Fitting a nanobody to a Brevundimonas mRNA interferase

This site on an mRNA interferase from Brevundimonas posed a problem of mixed chemistry. Oily side chains lay beside arginines, aspartates and exposed backbone, so a binder had to cover nonpolar surface while leaving polar groups either a partner or access to water.

Target sequence: MVQRGEIWWIKLDPTVGHKIRKTRPCVIVSPDAMNRSGASIIVPLTGGGAHRRFRVPASVQDKPGSAAVDQVRTVDHTRLGRRIGEADPRLLREVLAVLREMFED

Starting nanobody: QVQLQESGGGLVQPGGSLRLSCIASGRTSSILVIGWFRQVPGKERTFVSGILLVRDSSYYVNSVKGRFTISRDRAKNTVYLQMNSLKPEDTAVYYCAALSLETLKMYWGQGTQVTVSS

Predicted starting complex, target first:
């Protein structure tokens, strides 16, 4: 069901503070062979920070933001909420390129 | 191409321990995640534990947290799964697996049987 390139609302841990933001849009970057196993690798989308290192400018539901590639993580599918849609293929390619850059740095 | 070889499976009593090993070879420089899946006959493989290499962070499914520990020896290109407090429900074939950023494909070992018999 979960496929690479999809954007989902995902409950993220850990969140500590006065107000806890538990759910964020995230891009699925893991291949479907892994996705079928009940876990995925994801990259969160944020409302700002596109100028930061390892961030990729992104638009989610027509709002500006960035893909926070430096916050890549593995999540259990019990944390997935509603499917939002699919990432622009260019965004997915750029996210993967940044992942390679982070790995080589 | 990534080649993976598992070892360390076997038969153990409940409450016992086993250590699984996975040696990775080939094009290992681009591995994003490496870890372990398990499969019970008639069901799909399920993720157990893995290391996300770019962040050097470990992940565990809830059913094994506190009992299993994943680790790696970077010099030997080896990943270990220390399995303690084993239960009959841990009985499965355990597969080492790696996700390559270069090919975006999963690579699998041949599997090693773990049997926990009461």
């Amino acid at each position: 069901m979960v496929q690479r390139g999809e954007i989902w609302w995902i409950k993220l841990d850990p969140t500590v503070g006065h107000k806890i933001r538990k759910t964020r849009p995230c891009v699925i970057v893991s291949p479907d062979a892994m996705n079928r196993s009940g876990a995925s690798i994801i990259v969160p989308l944020t409302g700002g920070g596109a100028h930061r290192r390892f961030r990729v400018p992104a638009s989610v539901q027509d709002k500006p933001g960035s893909a926070a590639v430096d916050q890549v993580r593995t999540v259990d599918h019990t944390r997935l909420g509603r499917r939002i849609g699919e990432a622009d293929p260019r965004l997915l390619r750029e996210v993967l390129a940044v992942l390679r850059e982070m790995f080589e740095d | 191409q990534v080649q993976l070889q598992e070892s360390g499976g076997g038969l153990v009593q409940p409450g016992g321990s086993l250590r699984l090993s996975c040696i990775a070879s080939g094009r290992t420089s681009s591995i994003l995640v490496i870890g372990w899946f398990r499969q019970v006959p008639g069901k799909e493989r399920t993720f157990v534990s893995g290391i996300l290499l770019v962040r050097d962070s470990s992940y565990y499914v809830n059913s094994v947290k506190g009992r299993f520990t994943i680790s790696r020896d970077r010099a030997k290109n080896t990943v270990y799964l220390q399995m303690n407090s084993l239960k009959p429900e841990d009985t499965a074939v355990y597969y080492c697996a790696a996700l390559s950023l270069e090919t975006l494909k999963m690579y699998w070992g041949q599997g090693t049987q773990v049997t926990v018999s009461s």

All structures and binding outcomes here were computational estimates, and none was measured. Residues are numbered sequentially along each chain, without an antibody numbering scheme. Every change was made in the binder, and each design was built on and compared with the running best, initially the starting nanobody.

Design 1. Introducing R55->A and E102->R gave a predicted decline in binding. In CDR2, R55 had hydrogen-bonded to the backbone of target Q71 and V72, whereas alanine only grazed V72. In CDR3, the new arginine found no steady partner, and binder L104 lost target L96. The missing hydrogen bonds may have outweighed any relief from removing a positive charge near target R73.

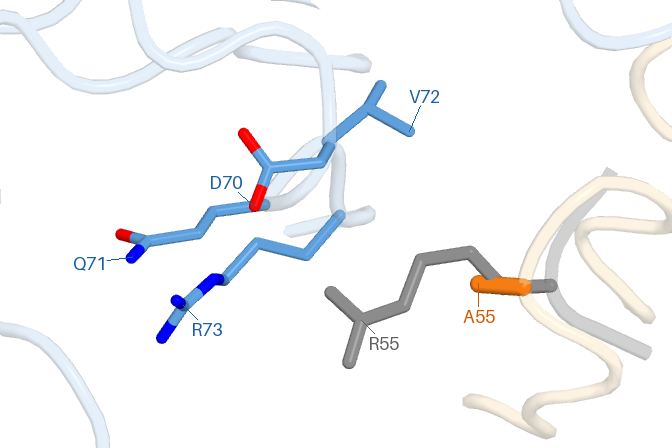
R55->A is shown near target D70, Q71, V72 and R73, with the old side chain gray, the new one orange and target residues blue. Here and below, any dashes link polar atoms that lie close in one sampled model; only those that persist from model to model count as bonds in the text.

Design 2. The pair I31->M and V33->F seemed to help predicted binding greatly. In CDR1, valine at position 33 had rested against target I41, and phenylalanine reached target M34 as well. Position 31 only brushed target F103 before and after. Fuller coverage of a nonpolar patch by the ring was the likelier explanation, although neither change was tried alone. This became the running best.

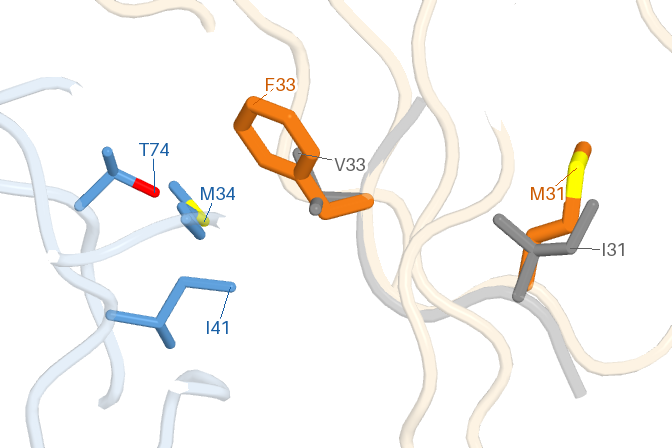
V33->F and I31->M are shown with target M34, I41 and T74.

Design 3. What was modeled here was V54->I with L101->E, and it appeared to impair binding. Isoleucine kept the CDR2 contacts with target M102 and F103. In CDR3, glutamate retained the backbone hydrogen bond to target R100 but lost target L99 and lay close to target E104. Trading a nonpolar contact for charge repulsion plausibly contributed.

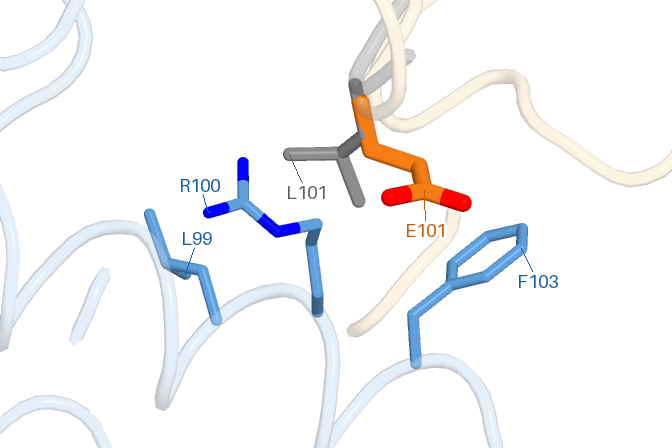
L101->E is shown with target L99, R100 and F103.

Design 4. For the variant with L52->H and L101->W, predicted affinity declined sharply. Histidine in CDR2 gained a hydrogen bond to target T74 but gave up target V72. Tryptophan lost target L99 and the backbone hydrogen bond to target R100. The rings may have fitted these surfaces less well than the branched leucines had.

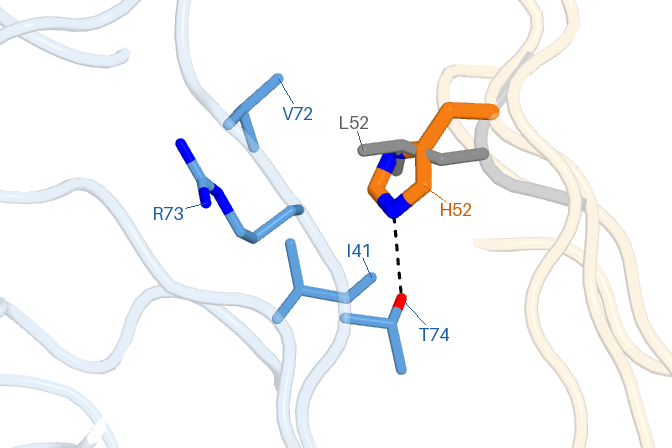
L52->H is shown with target I41, V72, R73 and T74.

Design 5. Introducing L32->I and L52->Y into the binder greatly lowered its predicted affinity. L32 in CDR1 had lain against target I41 and L99, and binder L52 against target I41, V72 and R73. The new complex could not be modeled reliably, so its contacts offered no explanation.

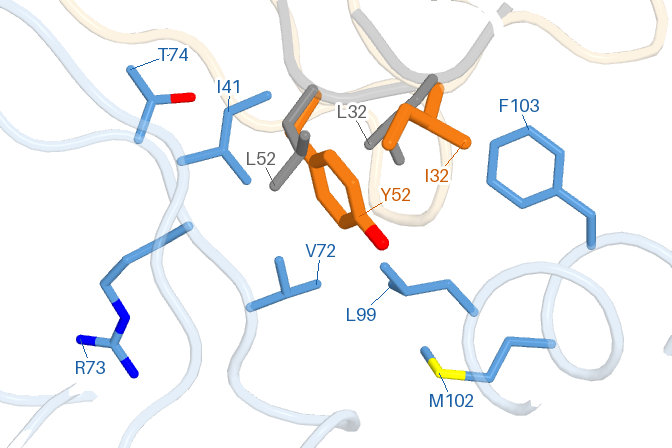
L52->Y and L32->I are shown with target residues including I41, V72, R73 and L99.

Design 6. With L52->Y and R55->K, the result was a steep fall in predicted binding. Tyrosine kept target V72 but lost I41 and R73. Lysine exchanged arginine's contact with target V72 for a hydrogen bond to the backbone of target D70. A second poor result with tyrosine suggested that its ring suited position 52 badly.

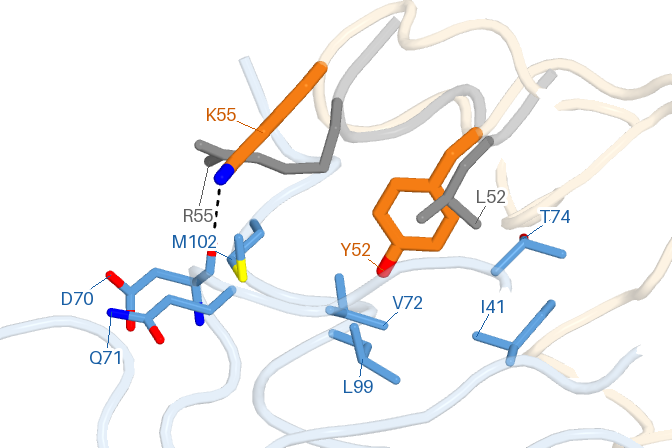
L52->Y and R55->K are shown with target residues including I41, D70 and V72.

Design 7. Together, F33->D and L104->Q seemed to hurt predicted binding badly. Aspartate still met target I41 but no longer reached M34. In CDR3, L104 had leaned on target L96, whereas glutamine only skimmed target R4, P31 and L96. Both changes put polar groups against nonpolar surface, which probably offered little in return for displacing their water.

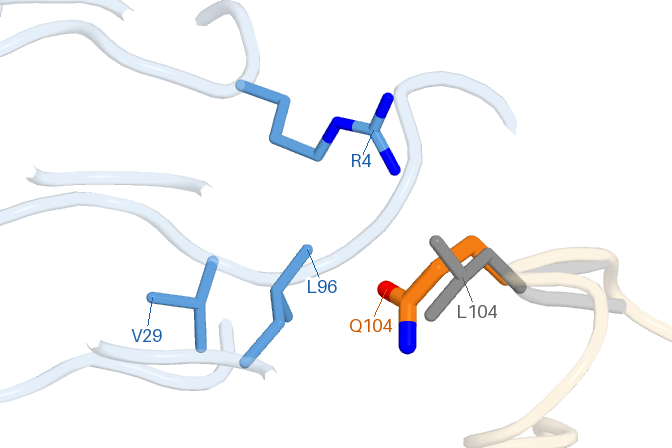
L104->Q is shown with target R4, V29 and L96.

Design 8. The model here carried L53->S and S100->D, and they appeared to enhance binding. Position 53 in CDR2 only grazed target F103, and position 100 in CDR3 had no steady partner, before or after. Binder framework residues F47 and V61 gained contact with target D76, while binder V54, R55 and M106 lost their hold on target F103, V72 and P31, respectively. These shifts did not clearly explain the gain. Both changes were carried forward in the new running best.

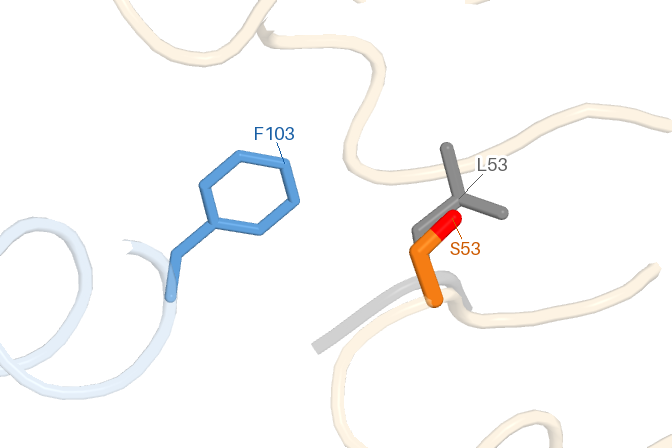
L53->S is shown with target F103.

Design 9. For the F33->N and L101->F variant, computed affinity fell steeply. The changes replaced the ring that had covered target M34 and I41 and the leucine that had met target L99, R100 and F103. No dependable arrangement of the complex emerged, which left the cause open.

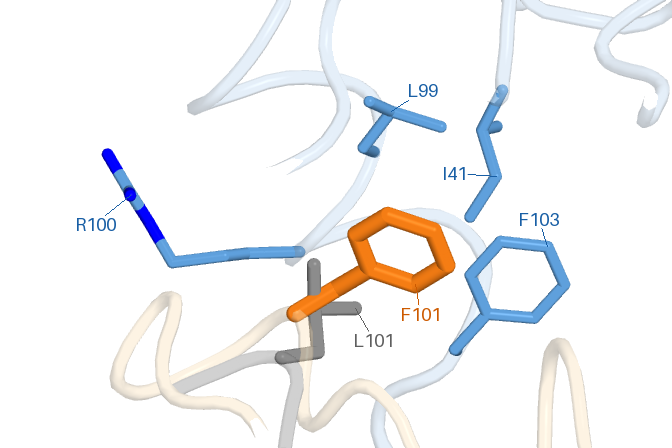
L101->F is shown with target I41, L99, R100 and F103.

Design 10. Putting S30->D and R55->G into the binder lowered its predicted affinity. Position 30 in CDR1 stayed at the fringe of target F103. Glycine lost the hydrogen bonds that arginine had made to the backbone of target D70 and V72. As with alanine earlier, losing a long hydrogen-bond donor was a plausible cost.

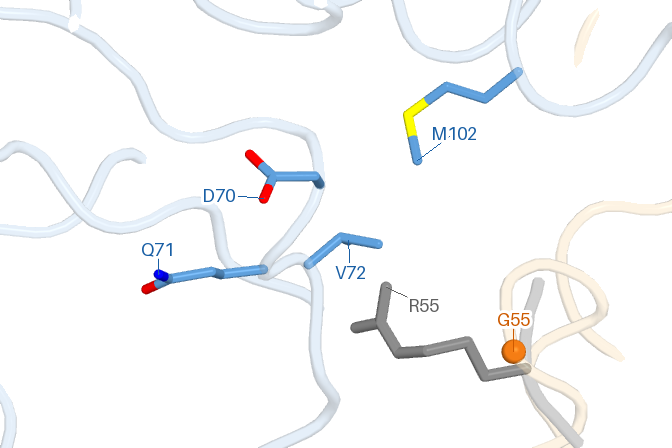
R55->G is shown with target D70, Q71, V72 and M102.

Design 11. Introducing F33->G and L101->I brought a predicted decline in binding. Glycine gave up target M34 and I41, although binder F47 picked up contact with M34. Isoleucine kept leucine's neighbors but lost the backbone hydrogen bond to target R100. Either loss could have mattered.

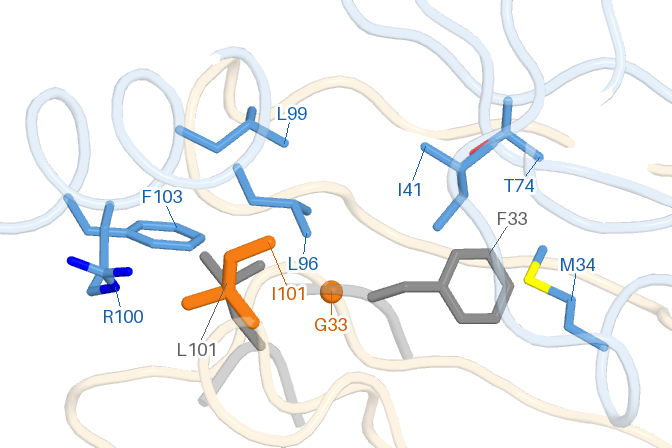
L101->I and F33->G are shown with target residues including M34, I41, L99, R100 and F103.

Design 12. The combination of L52->P and L101->V seemed to hurt modeled binding severely. Valine preserved the contacts at position 101, including the backbone hydrogen bond. Proline lost leucine's seat on target I41, V72 and R73, and merely brushed R73 and T74. That made proline, which also constrains the backbone, the likelier cause.

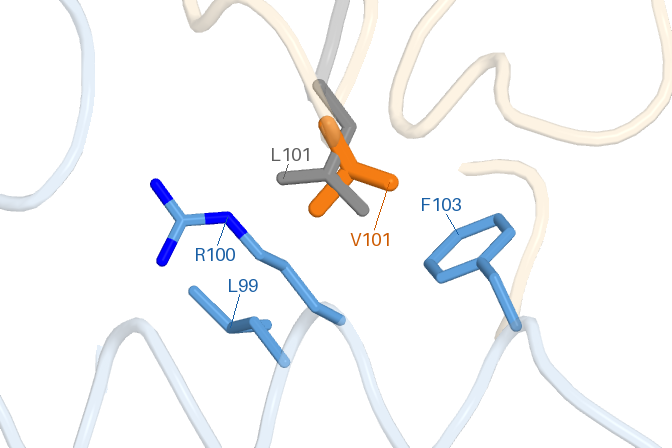
L101->V is shown with target L99, R100 and F103.

Design 13. What was modeled in this case was L32->H with F33->Y, and it appeared to impair binding greatly. Histidine settled against target F103, which leucine had only grazed. Tyrosine kept target M34 and I41 and added a hydrogen bond to T74, but binder L52 lost target I41 and R73. The added bond may have come at the price of neighboring packing.

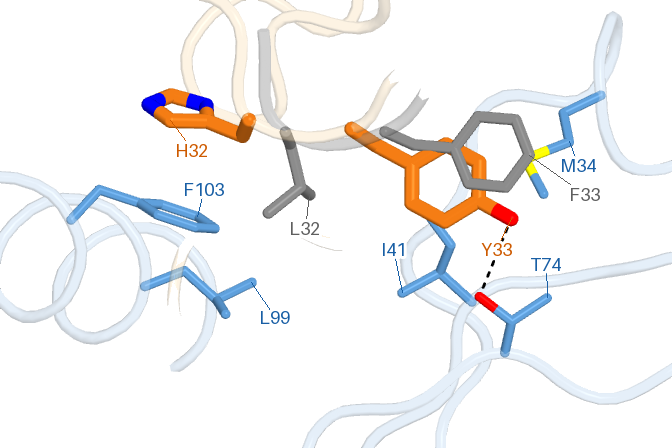
F33->Y and L32->H are shown with target M34, I41, T74, L99 and F103.

Design 14. For the variant with F33->I and Y59->W, predicted affinity dropped far below the running best. Isoleucine made no steady contact where the ring had covered target M34 and I41. In CDR2, tyrosine had met target R73 and T74, whereas tryptophan met T74, V75 and R79 and hydrogen-bonded to D76. These new contacts apparently could not make up for those lost.

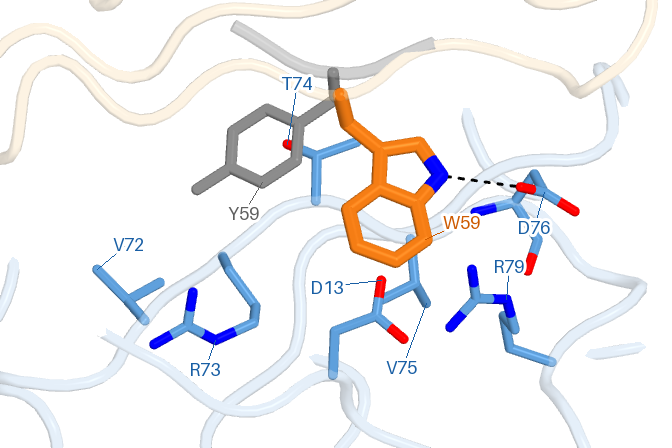
Y59->W is shown with target residues including R73, T74, V75, D76 and R79.

Design 15. Introducing L32->V and F33->D into the binder sharply lowered its expected affinity. L32 had touched the target only lightly, while F33 had covered target M34 and I41. The new complex was too uncertain to interpret, although the outcome matched the earlier design with aspartate at position 33.

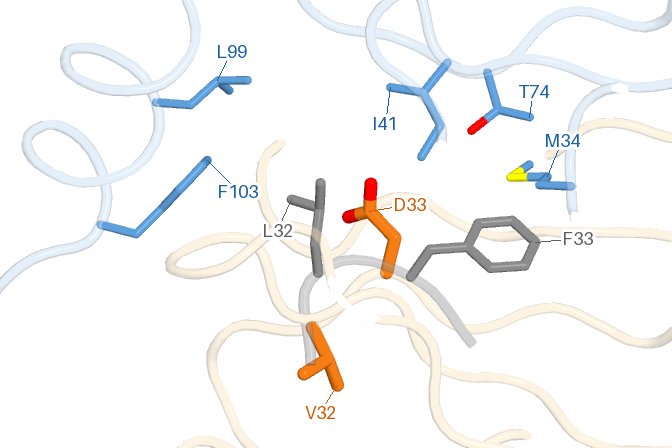
F33->D and L32->V are shown with target M34, I41, T74, L99 and F103.

Design 16. With S29->N and Y59->H, the result was no clear shift in predicted binding. Position 29 in CDR1 remained at the edge of target F103. Histidine gave up target R73 but lay along T74, V75 and D76, hydrogen-bonding to the backbone of T74 and D76 and to the D76 side chain. The exchange seemed roughly even, and the running best stayed as it was.

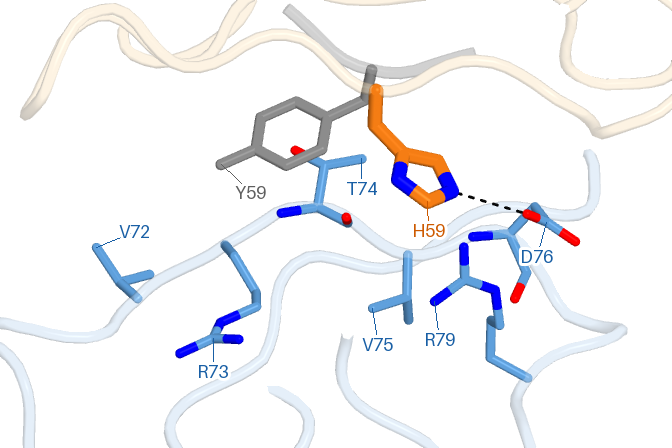
Y59->H is shown with target residues including R73, T74, V75 and D76.

Design 17. Taken together, L101->R and L104->Q seemed to hurt predicted binding. Arginine kept contact with target R100 and F103 but lost target L99 and the backbone hydrogen bond. Glutamine left target L96 and hydrogen-bonded to target R4. That polar contact was probably a poor substitute for the lost pairing of leucine with leucine.

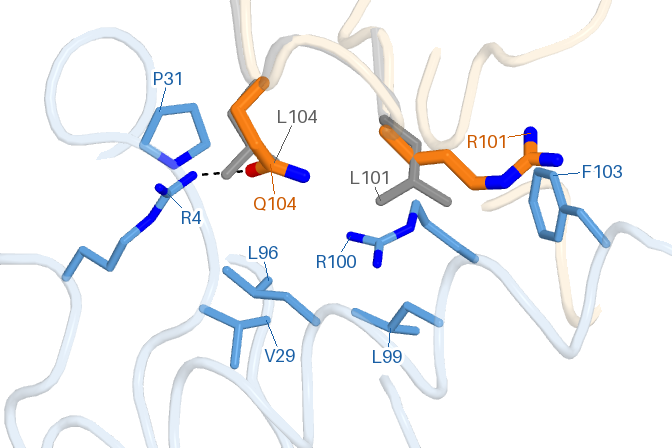
L101->R and L104->Q are shown with target residues including R4, L96, L99, R100 and F103.

Design 18. The model here carried L52->T and L99->I, and they appeared to leave binding about the same. Threonine lost target I41 but kept V72 and R73 and hydrogen-bonded to both the backbone and side chain of T74, which perhaps compensated. In CDR3, isoleucine kept target P31 and added M34, which could also have offset a loss. Neither change was carried forward.

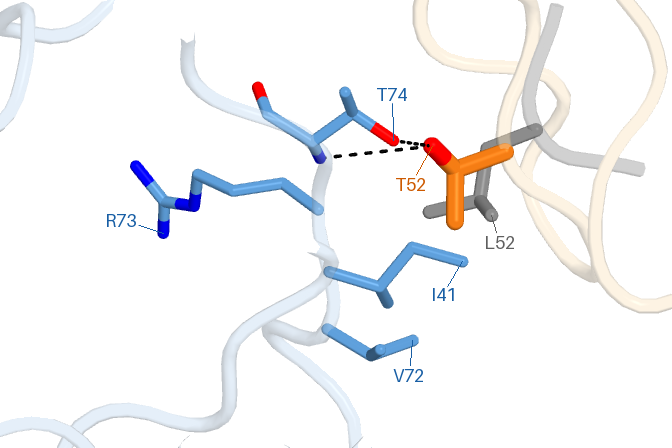
L52->T is shown with target I41, V72, R73 and T74.

The best design overall was design 8, which carried I31->M, V33->F, L53->S and S100->D. It was predicted to bind far better than the starting nanobody, and its interface was modeled with confidence.

Final sequence: QVQLQESGGGLVQPGGSLRLSCIASGRTSSMLFIGWFRQVPGKERTFVSGILSVRDSSYYVNSVKGRFTISRDRAKNTVYLQMNSLKPEDTAVYYCAALDLETLKMYWGQGTQVTVSS

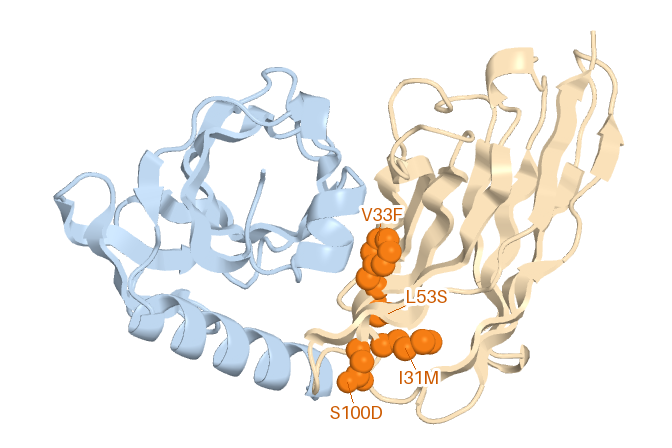
The whole final complex is shown with the target pale blue, the binder pale orange and the side chains that differ from the start as orange spheres.

Because changes always came in pairs, what this target wanted at each position remained an inference. The predictions favored a nonpolar center, with binder F33 covering target M34 and I41 and binder L52 against target I41, V72 and R73. Every design that replaced F33 fared worse, even with tyrosine. At position 52, compact, hydrogen-bonding threonine was tolerated alongside L99->I, whereas designs with histidine, tyrosine or proline fell far behind.

Around that center, the predictions favored leucines at binder positions 101 and 104, facing the target helix that bore L96, L99 and F103, and arginine at 55, reaching the target backbone around V72. Binder position 59 appeared to accept tyrosine or histidine, and framework F47 supplied a backbone hydrogen bond to target S37. Polar residues were accommodated at binder positions 53 and 100, which had little contact with the target. The predictions argued against charged or polar replacements for F33, L101 and L104, against aromatic rings at 52 and 101, and against assuming that an added hydrogen bond would repay lost nonpolar contact.